The target is a nucleotide-binding protein of the universal stress protein (UspA) family, from Sphaerisporangium rubeum. The site is an exposed strand near the end of its fold, flanked by helices and loops, and the starting design is a 66-residue minibinder.

Target sequence: MIAVGVDGSDAAEAALLWAAREAYQRGGVLLVLHAWNRHLRPPAPYAPVPGPDDEHRAGMRLLERSVDMVGAGFPGLPVRTVLSGLRPEQALTGVTGADLLVLGSAAQQPGDGRLGAVLLACLRWPPCPVVVVQTPACTSPAGGSSAHGSATRARRRGIRVH

Starting design: SSHFRRSYRIRVYPGADRRGGEAEEYEAPDVDELIDLLKALREMARRLWEENPELRIQTVLIIPPQ

Backbone model:
């Protein structure tokens, strides 16, 4: 079984596809895990705080999109999902029965050397061998000529912006 | 137990989709050196990605001690 942690980032998507390909080639099962309880304090006292039901529903949609993406790329691959209420560090370090735990890693900007707290926890307390899929810092597809700059070369609008 | 006997083994696969091919191998005696290695590997990959924009992924396998 190959386990992958997803959070909606481009790096996690790269990790998902890498993990799916590996499970497919091994004739194994892919486990897609999302921990929805990520707790952030509000950015300001007057700002609305997302409720647990909102985070849970967003997590359900993320897993559904992840399964659809894997199914499109790897037909017939057995995929299981876990939507965990544990904090991400606990959910990922507590995985059992996995041959690999796959995580994405990207800097927030070029030259940023920091690693995410979830990845650091998995490196310190790995439940099994860990695969880190490292990707570039977030950049706009086809440059900054997205919808508003669309007059030039915006042919691939299906590429996610992050 | 003895901490200097515990080593992470690291395999870095060149290019986006190499598996079962030759990998660059490293060791790190503890997690702090593993973290520093990952940061260095990312910086090396960034330079490669600048020269080869089709290469968007570096895969790092980490085998913990034990």
């Amino acid at each position: 079984m190959i386990a992958v942690g997803v959070d909606g980032s481009d790096a996690a998507e790269a990790a998902l596809l890498w993990a799916a390909r590996e499970a497919y080639q091994r004739g194994g099962v892919l486990l897609v895990l999302h921990a929805w309880n990520r707790h952030l304090r509000p950015p300001a006292p007057y700002a609305p705080v997302p409720g647990p039901d909102d985070e849970h529903r967003a997590g359900m949609r993320l897993l559904e999109r992840s399964v659809d993406m894997v199914g499109a790329g790897f037909p017939g691959l057995p995929v299981r999902t876990v939507l965990s209420g544990l904090r991400p560090e606990q959910a990922l370090t507590g995985v059992t029965g996995a041959d690999l735990l796959v995580l994405g890693s990207a800097a927030q900007q070029p030259g940023d050397g920091r690693l995410g707290a979830v990845l650091l926890a998995c490196l310190r307390w790995p439940p099994c061998p860990v695969v880190v899929v490292q990707t570039p810092a977030c950049t706009s597809p086809a440059g900054g000529s997205s919808a508003h700059g669309s007059a030039t070369r915006a042919r691939r609008r299906g590429i996610r912006v992050h | 137990s003895s901490h200097f006997r515990r080593s992470y083994r690291i395999r870095v696969y060149p290019g986006a989709d190499r598996r079962g091919g030759e990998a660059e191998e490293y060791e790190a005696p503890d997690v702090d050196e593993l973290i520093d290695l990952l940061k260095a590997l990312r910086e090396m990959a960034r330079r490669l990605w600048e020269e080869n924009p089709e290469l968007r992924i570096q895969t790092v396998l980490i085998i913990p001690p034990q």

All structures and effects on binding here come from a computer model, and none is measured. Residues numbered 100 or above are always the target's; lower numbers are the binder's unless marked otherwise.

At the start, the binder's third strand pairs through backbone hydrogen bonds with Val130, Val132 and Gln134. Its first helix lies across Leu115, Leu120 and Leu123, and a loop reaches the target's Arg21 and Gln25. Each variant is made from the running best, initially this design, and compared with it.

The first variant combines p.Arg19Trp and p.Leu38Asp. Arg19 hydrogen-bonds to the target's Gln25, and Leu38 rests on Leu115. The pair is predicted to diminish binding sharply. Trp19 lies against the target's Glu22, while Asp38 only grazes Gln134. A carboxylate is costly to bury among leucines, which makes it a likely culprit, though the lost Gln25 bond may also matter.

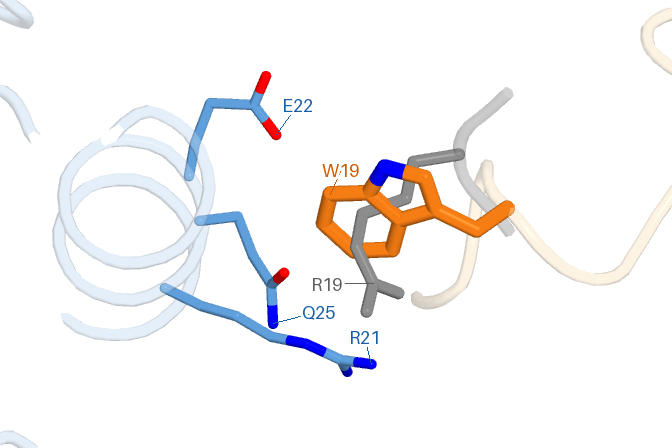
Close-up of p.Arg19Trp, with the old side chain gray, the new one orange and the target's Arg21, Glu22 and Gln25 blue. Throughout, dashed lines are the polar contacts of just the one model drawn; the text counts only contacts that most of the models share.

Next come p.Lys39Asn, p.Leu41Thr, p.Trp49Ser and p.Gln58Leu. Lys39 meets Gly113, Leu41 brushes Gln134, Trp49 covers Gln134 through Pro136, and Gln58 hydrogen-bonds to Gln134. This variant ranks worse. Asn39 and Thr41 gain hydrogen bonds, but Leu58 bonds only through its backbone and Ser49 reaches just Pro136. The new polar contacts probably cannot replace a broad aromatic surface.

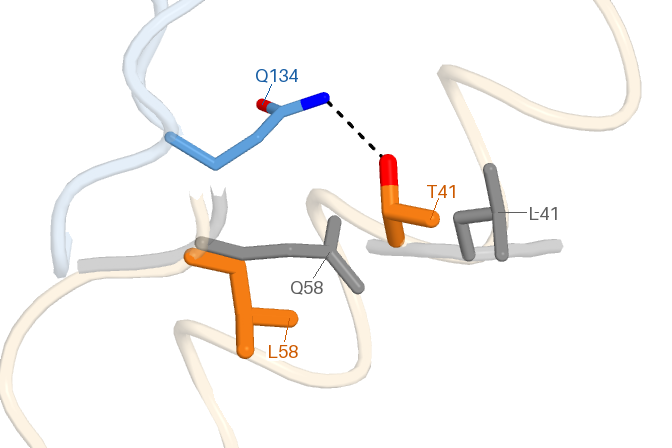
The swaps p.Gln58Leu and p.Leu41Thr beside the target's Gln134.

Another variant makes p.Arg19His, p.Leu38Met, p.Trp49Phe and p.Thr59Ile. The first three positions touch the target's Gln25, Leu115 and Gln134 through Pro136, respectively; Thr59 hydrogen-bonds to the target's Trp18. It comes out far behind in the prediction. The binder docks differently, with Ile59 pairing with Gln134 and both Met38 and Phe49 hardly engaged. Losing the threonine hydroxyl may have removed a guide for strand alignment.

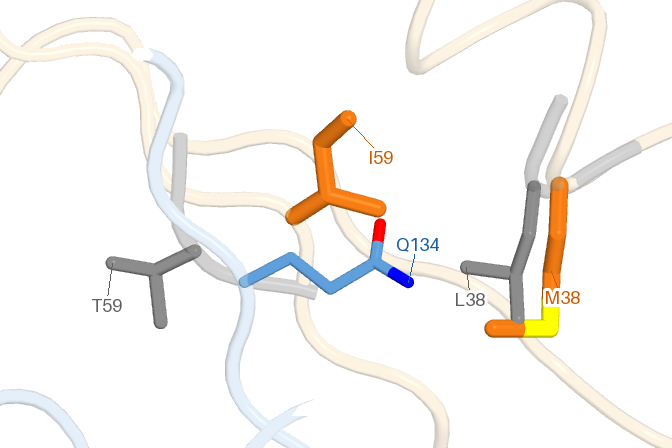
The swaps p.Thr59Ile and p.Leu38Met with the target's Gln134.

The swaps p.Arg42Phe, p.Gln58Trp, p.Thr59Ser and p.Leu61Phe follow. Arg42 hydrogen-bonds to Ser105, Arg114 and Gln134, Gln58 bonds to Gln134, Thr59 to the target's Trp18, and Leu61 skims the target's sheet. The result is less likely to bind, by the model. The binder moves, and both phenylalanines find greasy partners, but the side-chain hydrogen bonds at 42, 58 and 59 disappear. Added bulk seems a poor trade for those directional contacts.

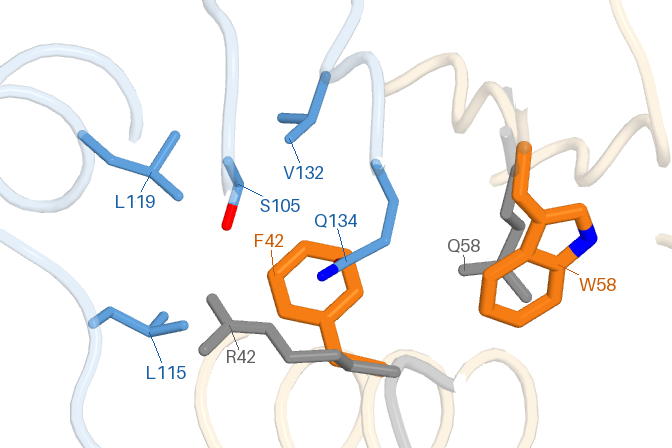
The swaps p.Arg42Phe and p.Gln58Trp among the target's Ser105, Leu115, Val132 and Gln134.

With p.Val60Ile and p.Ile62Val, the changes fall on residues whose backbones pair with Val132 and Val130. The ranking is essentially unchanged. Both pairings survive, with Ile60 touching Gln134 and Val62 touching Leu123 and Val130. Valine and isoleucine both branch at the beta carbon and favor strands, which probably explains the tolerance.

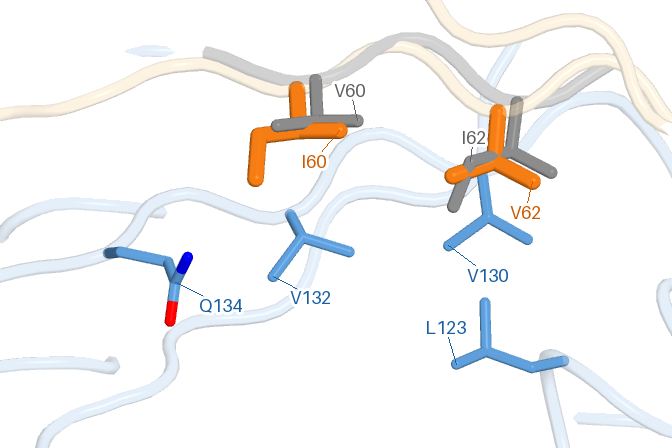
The swaps p.Val60Ile and p.Ile62Val against the target's Leu123, Val130, Val132 and Gln134.

Now p.Arg19His accompanies p.Val31Leu, replacing the arginine bonded to the target's Gln25 and the valine against Leu123 and Arg124. The prediction stays about level. Leu31 keeps the same partners, while His19 makes no lasting contact, suggesting that the Gln25 bond is dispensable.

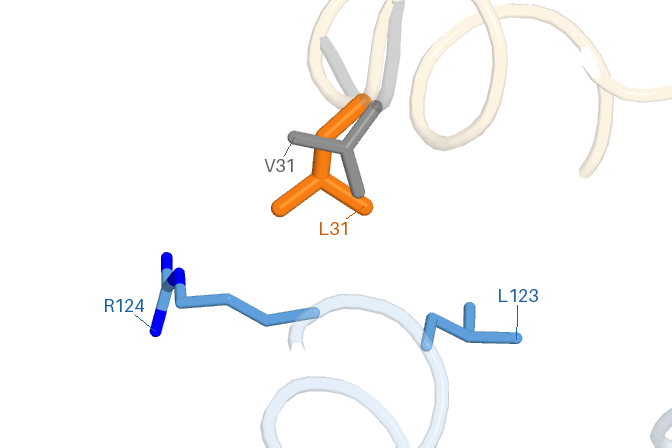
The swap p.Val31Leu near the target's Leu123 and Arg124.

The next variant pairs p.Leu38Met with p.Trp49Phe, at the positions covering Leu115 and Gln134 through Pro136. It is predicted to boost binding, and both swaps are carried into a new running best. Met38 reaches Leu123 and Val132, while Phe49 keeps the tryptophan's partners and adds Ala107. A flexible hydrophobic chain and a smaller ring may seat the helix more snugly, though their contributions cannot be separated. Both also appeared in the third variant, so its fall likely involved its other swaps, particularly p.Thr59Ile.

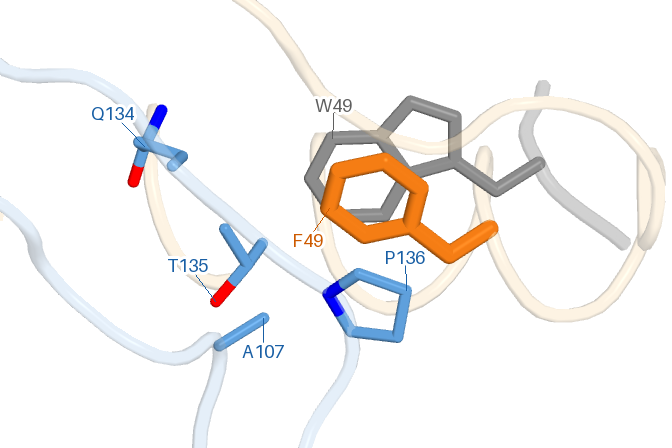
The swap p.Trp49Phe beside the target's Ala107, Gln134, Thr135 and Pro136.

On this background come p.Val31Ala, p.Val60Arg, p.Ile62Thr and p.Pro64Lys. Val31 touches Arg124, Val60 and Ile62 pair with the target's strand, and Pro64 nestles among Pro126, Cys128 and Pro129. These are expected to hurt badly. Ala31 keeps its partner, but the binder slides and the strand pairing comes apart. Thr62 and Lys64 lose contact, and Arg60 approaches the target's like-charged Arg26. Polar side chains appear ill suited to this hydrophobic stretch.

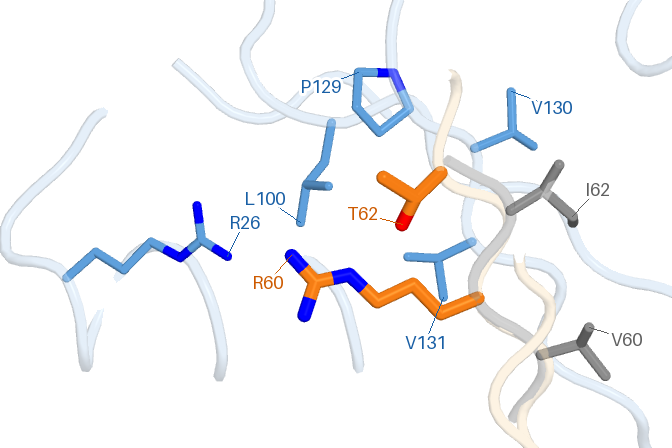
The swaps p.Val60Arg and p.Ile62Thr with the target's Arg26, Leu100, Pro129, Val130 and Val131.

The following set is p.Ala45Ser, p.Ile57Val, p.Leu61Ile and p.Pro64Ala. Ala45 touches Gln134, Ile57 touches Val133, Leu61 skims the sheet, and Pro64 occupies its niche by Pro129. The variant ranks worse. Ser45 retains its contact, but Val57 and Ala64 largely let go, and positions 59 and 61 now pair with Gln134 and Val132. The strand has slipped by one residue, perhaps because the contacts at its ends are trimmed.

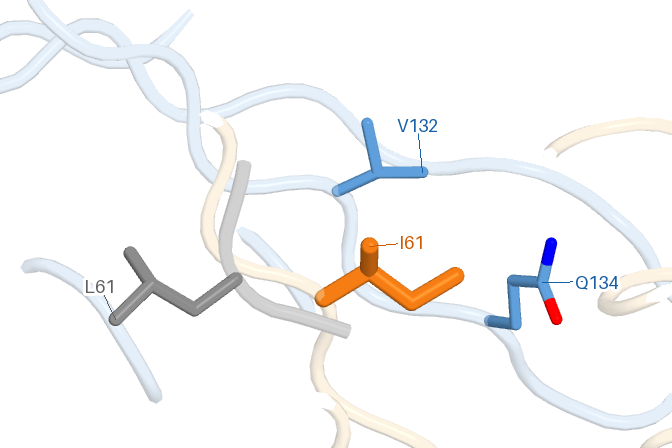
The swap p.Leu61Ile beside the target's Val132 and Gln134.

In the helix, p.Arg46His and p.Phe49Tyr replace an arginine lying along Ala107, Gln109 and Pro110 and the ring between Ala107 and Pro136. This pair comes out behind in the prediction. Tyr49 keeps the ring's contacts and adds a hydrogen bond to the Gln134 backbone, while His46 meets Gln108 and Gln109. The contacts offer no clear explanation, although shortening residue 46 could contribute.

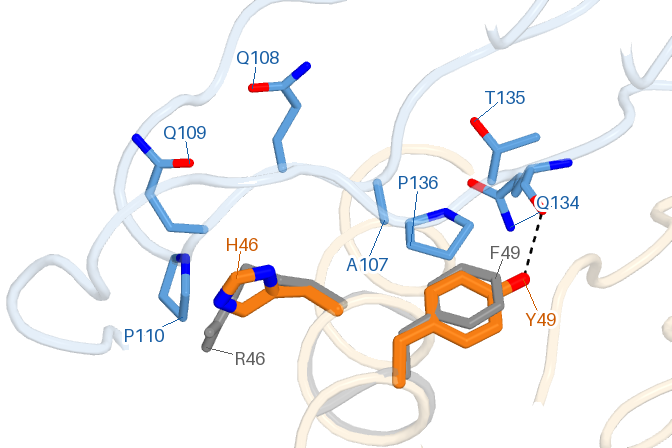
The swaps p.Phe49Tyr and p.Arg46His with the target's Ala107 through Pro110 and Gln134 through Pro136.

Next are p.Arg18Ile, p.Arg19His, p.Arg42Lys and p.Ile57Glu. The binder's Arg18 lies on the target's Trp18, forming a salt bridge with its Glu22 but sitting near its Arg26. Arg19 now has no stable partner, Arg42 touches Gln108 and Leu115 and bonds to the Arg114 backbone, and Ile57 meets Val133. Together the swaps are expected to help, and all join the running best. Ile18 stays on the tryptophan, His19 hydrogen-bonds to the target's Glu22, Lys42 keeps the backbone bond, and Glu57 still meets Val133. Relieving charge repulsion while retaining a partner for that glutamate is a plausible reason, but no swap is isolated.

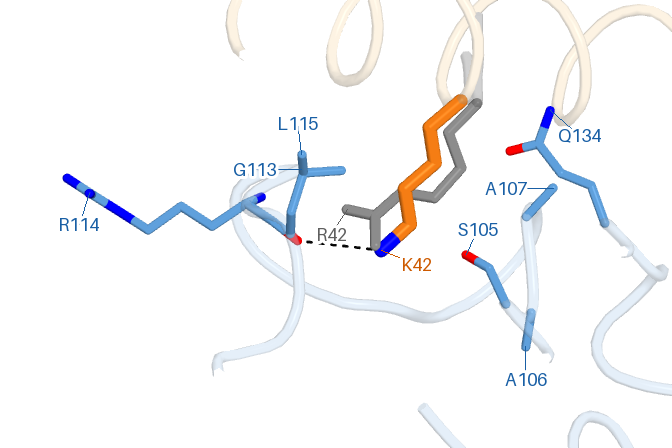
The swap p.Arg42Lys near the target's Ser105 through Ala107, Gly113 through Leu115, and Gln134.

Then p.Phe49Gln and p.Glu50Met replace the ring, which now also contacts Gln108, and a glutamate that only brushes that residue. The model rates this variant less likely to bind. Gln49 holds on to Pro136 alone, and Met50 finds no partner. As with serine earlier, a polar side chain seems unable to fill the ring's space.

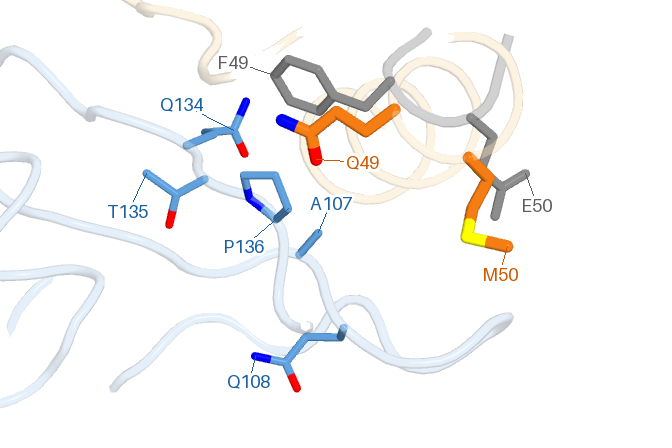
The swaps p.Phe49Gln and p.Glu50Met by the target's Ala107, Gln108 and Gln134 through Pro136.

The swaps p.Arg6Asp and p.Ile63Asp alter residues with no persistent target contact. Predicted binding hardly changes. Asp6 remains free and Asp63 just skims Pro129, so these charges probably stay in water, where they cost little.

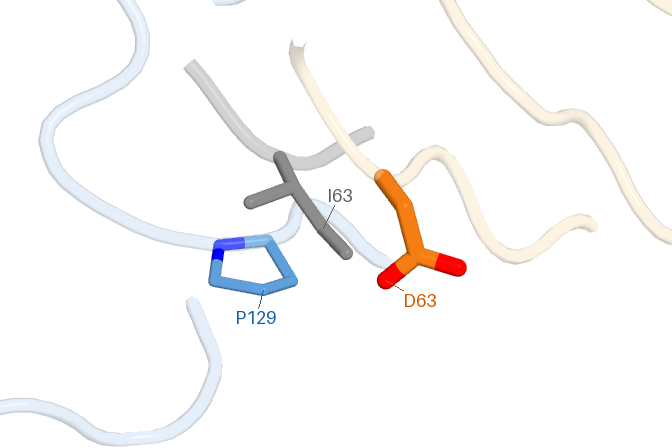
The swap p.Ile63Asp near the target's Pro129.

With p.Ile18Asn and p.Pro64Trp, one swap falls against the target's Trp18 and the other among Pro126, Cys128 and Pro129. The combination is predicted to diminish binding. Asn18 gains a hydrogen bond to the target's tryptophan, but Trp64 keeps only Pro129, and the binder moves so that Thr59 pairs with Gln134. The large ring may not fit where proline sat, letting the strand slip.

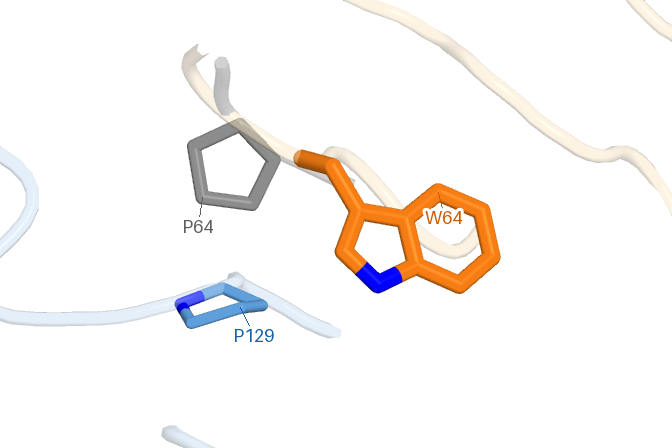
The swap p.Pro64Trp beside the target's Pro129.

Another set comprises p.Ile18Val, p.His19Arg, p.Glu50Tyr and p.Pro64Val. Ile18 and His19 contact the target's Trp18 and Glu22, Glu50 is peripheral, and Pro64 sits in its niche. This one ranks worse. Val18 keeps its partner and Tyr50 has none. Arg19 bonds to the target's Glu22 and Gln25 but nears its Arg26. Val64 retains only Pro129 and the strand slips again, suggesting that proline's shape matters beyond its greasiness.

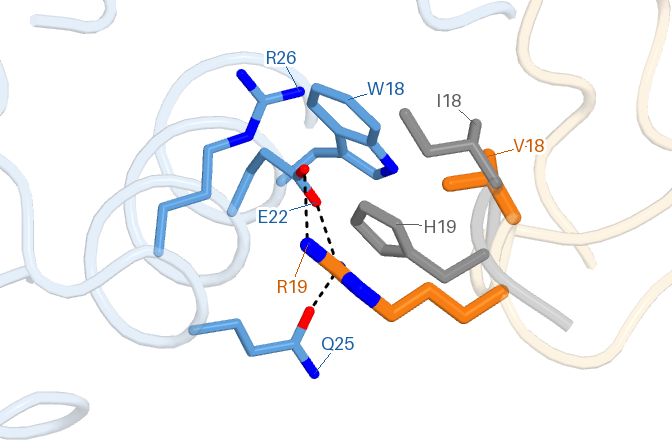
The swaps p.His19Arg and p.Ile18Val with the target's Trp18, Glu22, Gln25 and Arg26.

The pair p.Phe49Leu and p.Pro53Glu changes the ring spanning Ala107, Gln108 and Gln134 through Pro136, along with a loop proline away from the target. It is expected to hurt. Glu53 makes no contact either, while Leu49 reaches only Gln108 and the binder is displaced. Hydrophobicity alone seems insufficient at 49, though removing the proline could also loosen its loop.

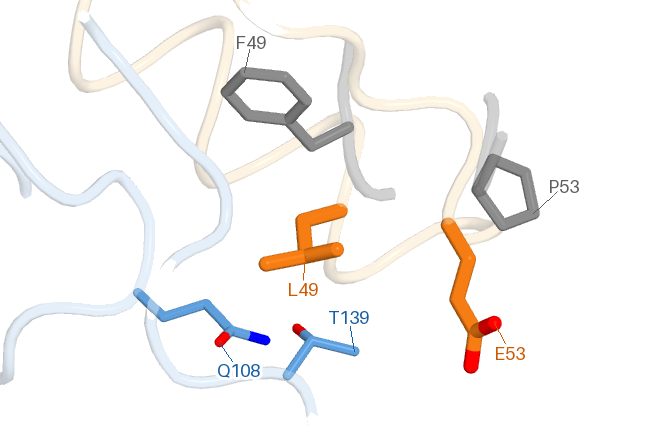
The swaps p.Phe49Leu and p.Pro53Glu with the target's Gln108 and Thr139.

A further variant combines p.Ala16Tyr, p.Phe49Leu, p.Glu57Phe and p.Pro64Tyr. The backbone of Ala16 bonds to the target's Trp18, Phe49 covers its patch by Pro136, Glu57 touches Val133, and Pro64 lies by Cys128 and its flanking prolines. In the prediction it falls behind. The binder settles in another arrangement, with Tyr16 detached, Leu49 and Phe57 on Pro136, and Tyr64 on Pro129 alone. Disturbing several anchors at once probably explains the rearrangement.

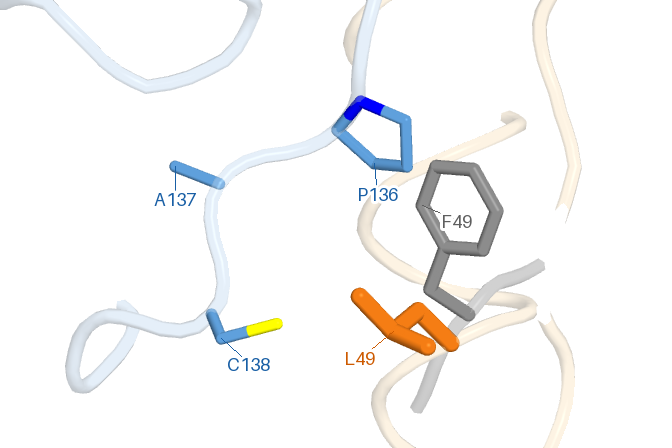
The swap p.Phe49Leu near the target's Pro136, Ala137 and Cys138.

Along the helix come p.Val31Leu, p.Asp32Gln, p.Leu34Met and p.Glu50Gln. Val31 touches Arg124, Asp32 forms a salt bridge with it, Leu34 rests on Leu123, and Glu50 grazes Gln108. The variant ranks about even. Neither glutamine engages the target, but Leu31 and Met34 both contact Leu123. The salt bridge either contributes little or is offset by the larger leucine.

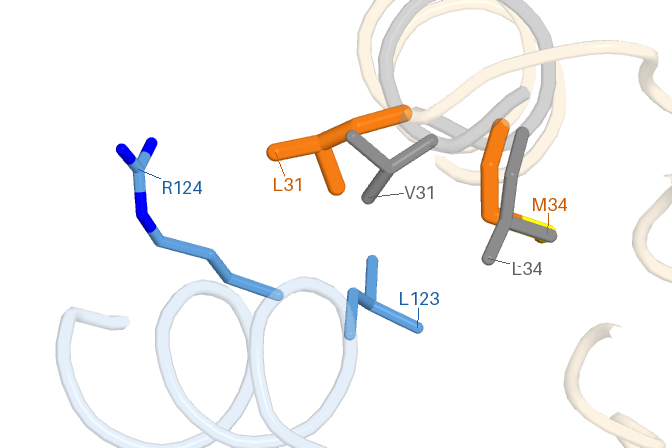
The swaps p.Val31Leu and p.Leu34Met against the target's Leu123 and Arg124.

The swaps p.Phe4Arg and p.Lys39Glu change a residue off the interface and a lysine leaning on Leu115. The model sees no real difference. Arg4 stays clear, and Glu39 lies against Arg114 and Leu115. Since the charge can be reversed, position 39 probably contributes mainly through the carbon portion of its side chain.

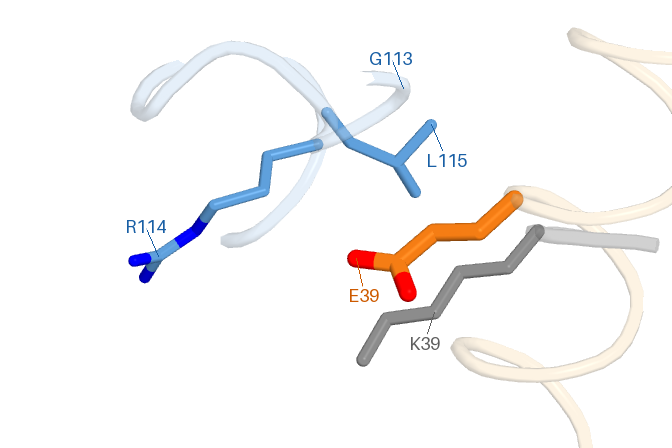
The swap p.Lys39Glu by the target's Gly113, Arg114 and Leu115.

The best design overall carries p.Arg18Ile, p.Arg19His, p.Leu38Met, p.Arg42Lys, p.Trp49Phe and p.Ile57Glu. It ranks better than the start, and the model is confident in its interface.

Final design: SSHFRRSYRIRVYPGADIHGGEAEEYEAPDVDELIDLMKALKEMARRLFEENPELREQTVLIIPPQ

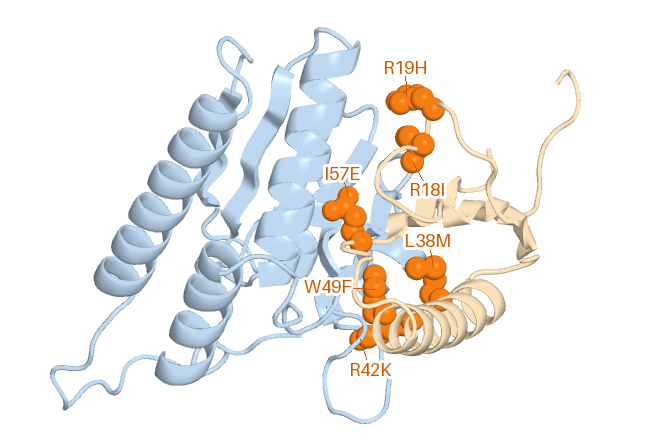
The final complex, with the target pale blue, the binder pale orange and side chains that differ from the start as orange spheres.

For this target, the predictions favor a binder strand held in register against Val130, Val132 and Gln134. That means branched hydrophobic residues at 60 and 62, Gln58 bonding to Gln134, Thr59 bonding to the target's Trp18, and Pro64 fitted against Pro126, Cys128 and Pro129. On the helix, they favor hydrophobic residues at 31, 34, 35 and 38 over the target's leucines, with methionine at 38, a hydrogen-bond donor at 42 for the Arg114 backbone, and phenylalanine at 49. In the loop, Ile18 and His19 suit the target's Trp18 and Glu22.

The predictions argue against charge at 38 or 60, a nonaromatic residue at 49, replacing Pro64, and positive charge near the target's Arg26, while positions 4, 6, 39 and 63 appear permissive. Because the swaps always come in groups, these preferences are inferences, firmest where a pattern recurs, as at 49 and 64.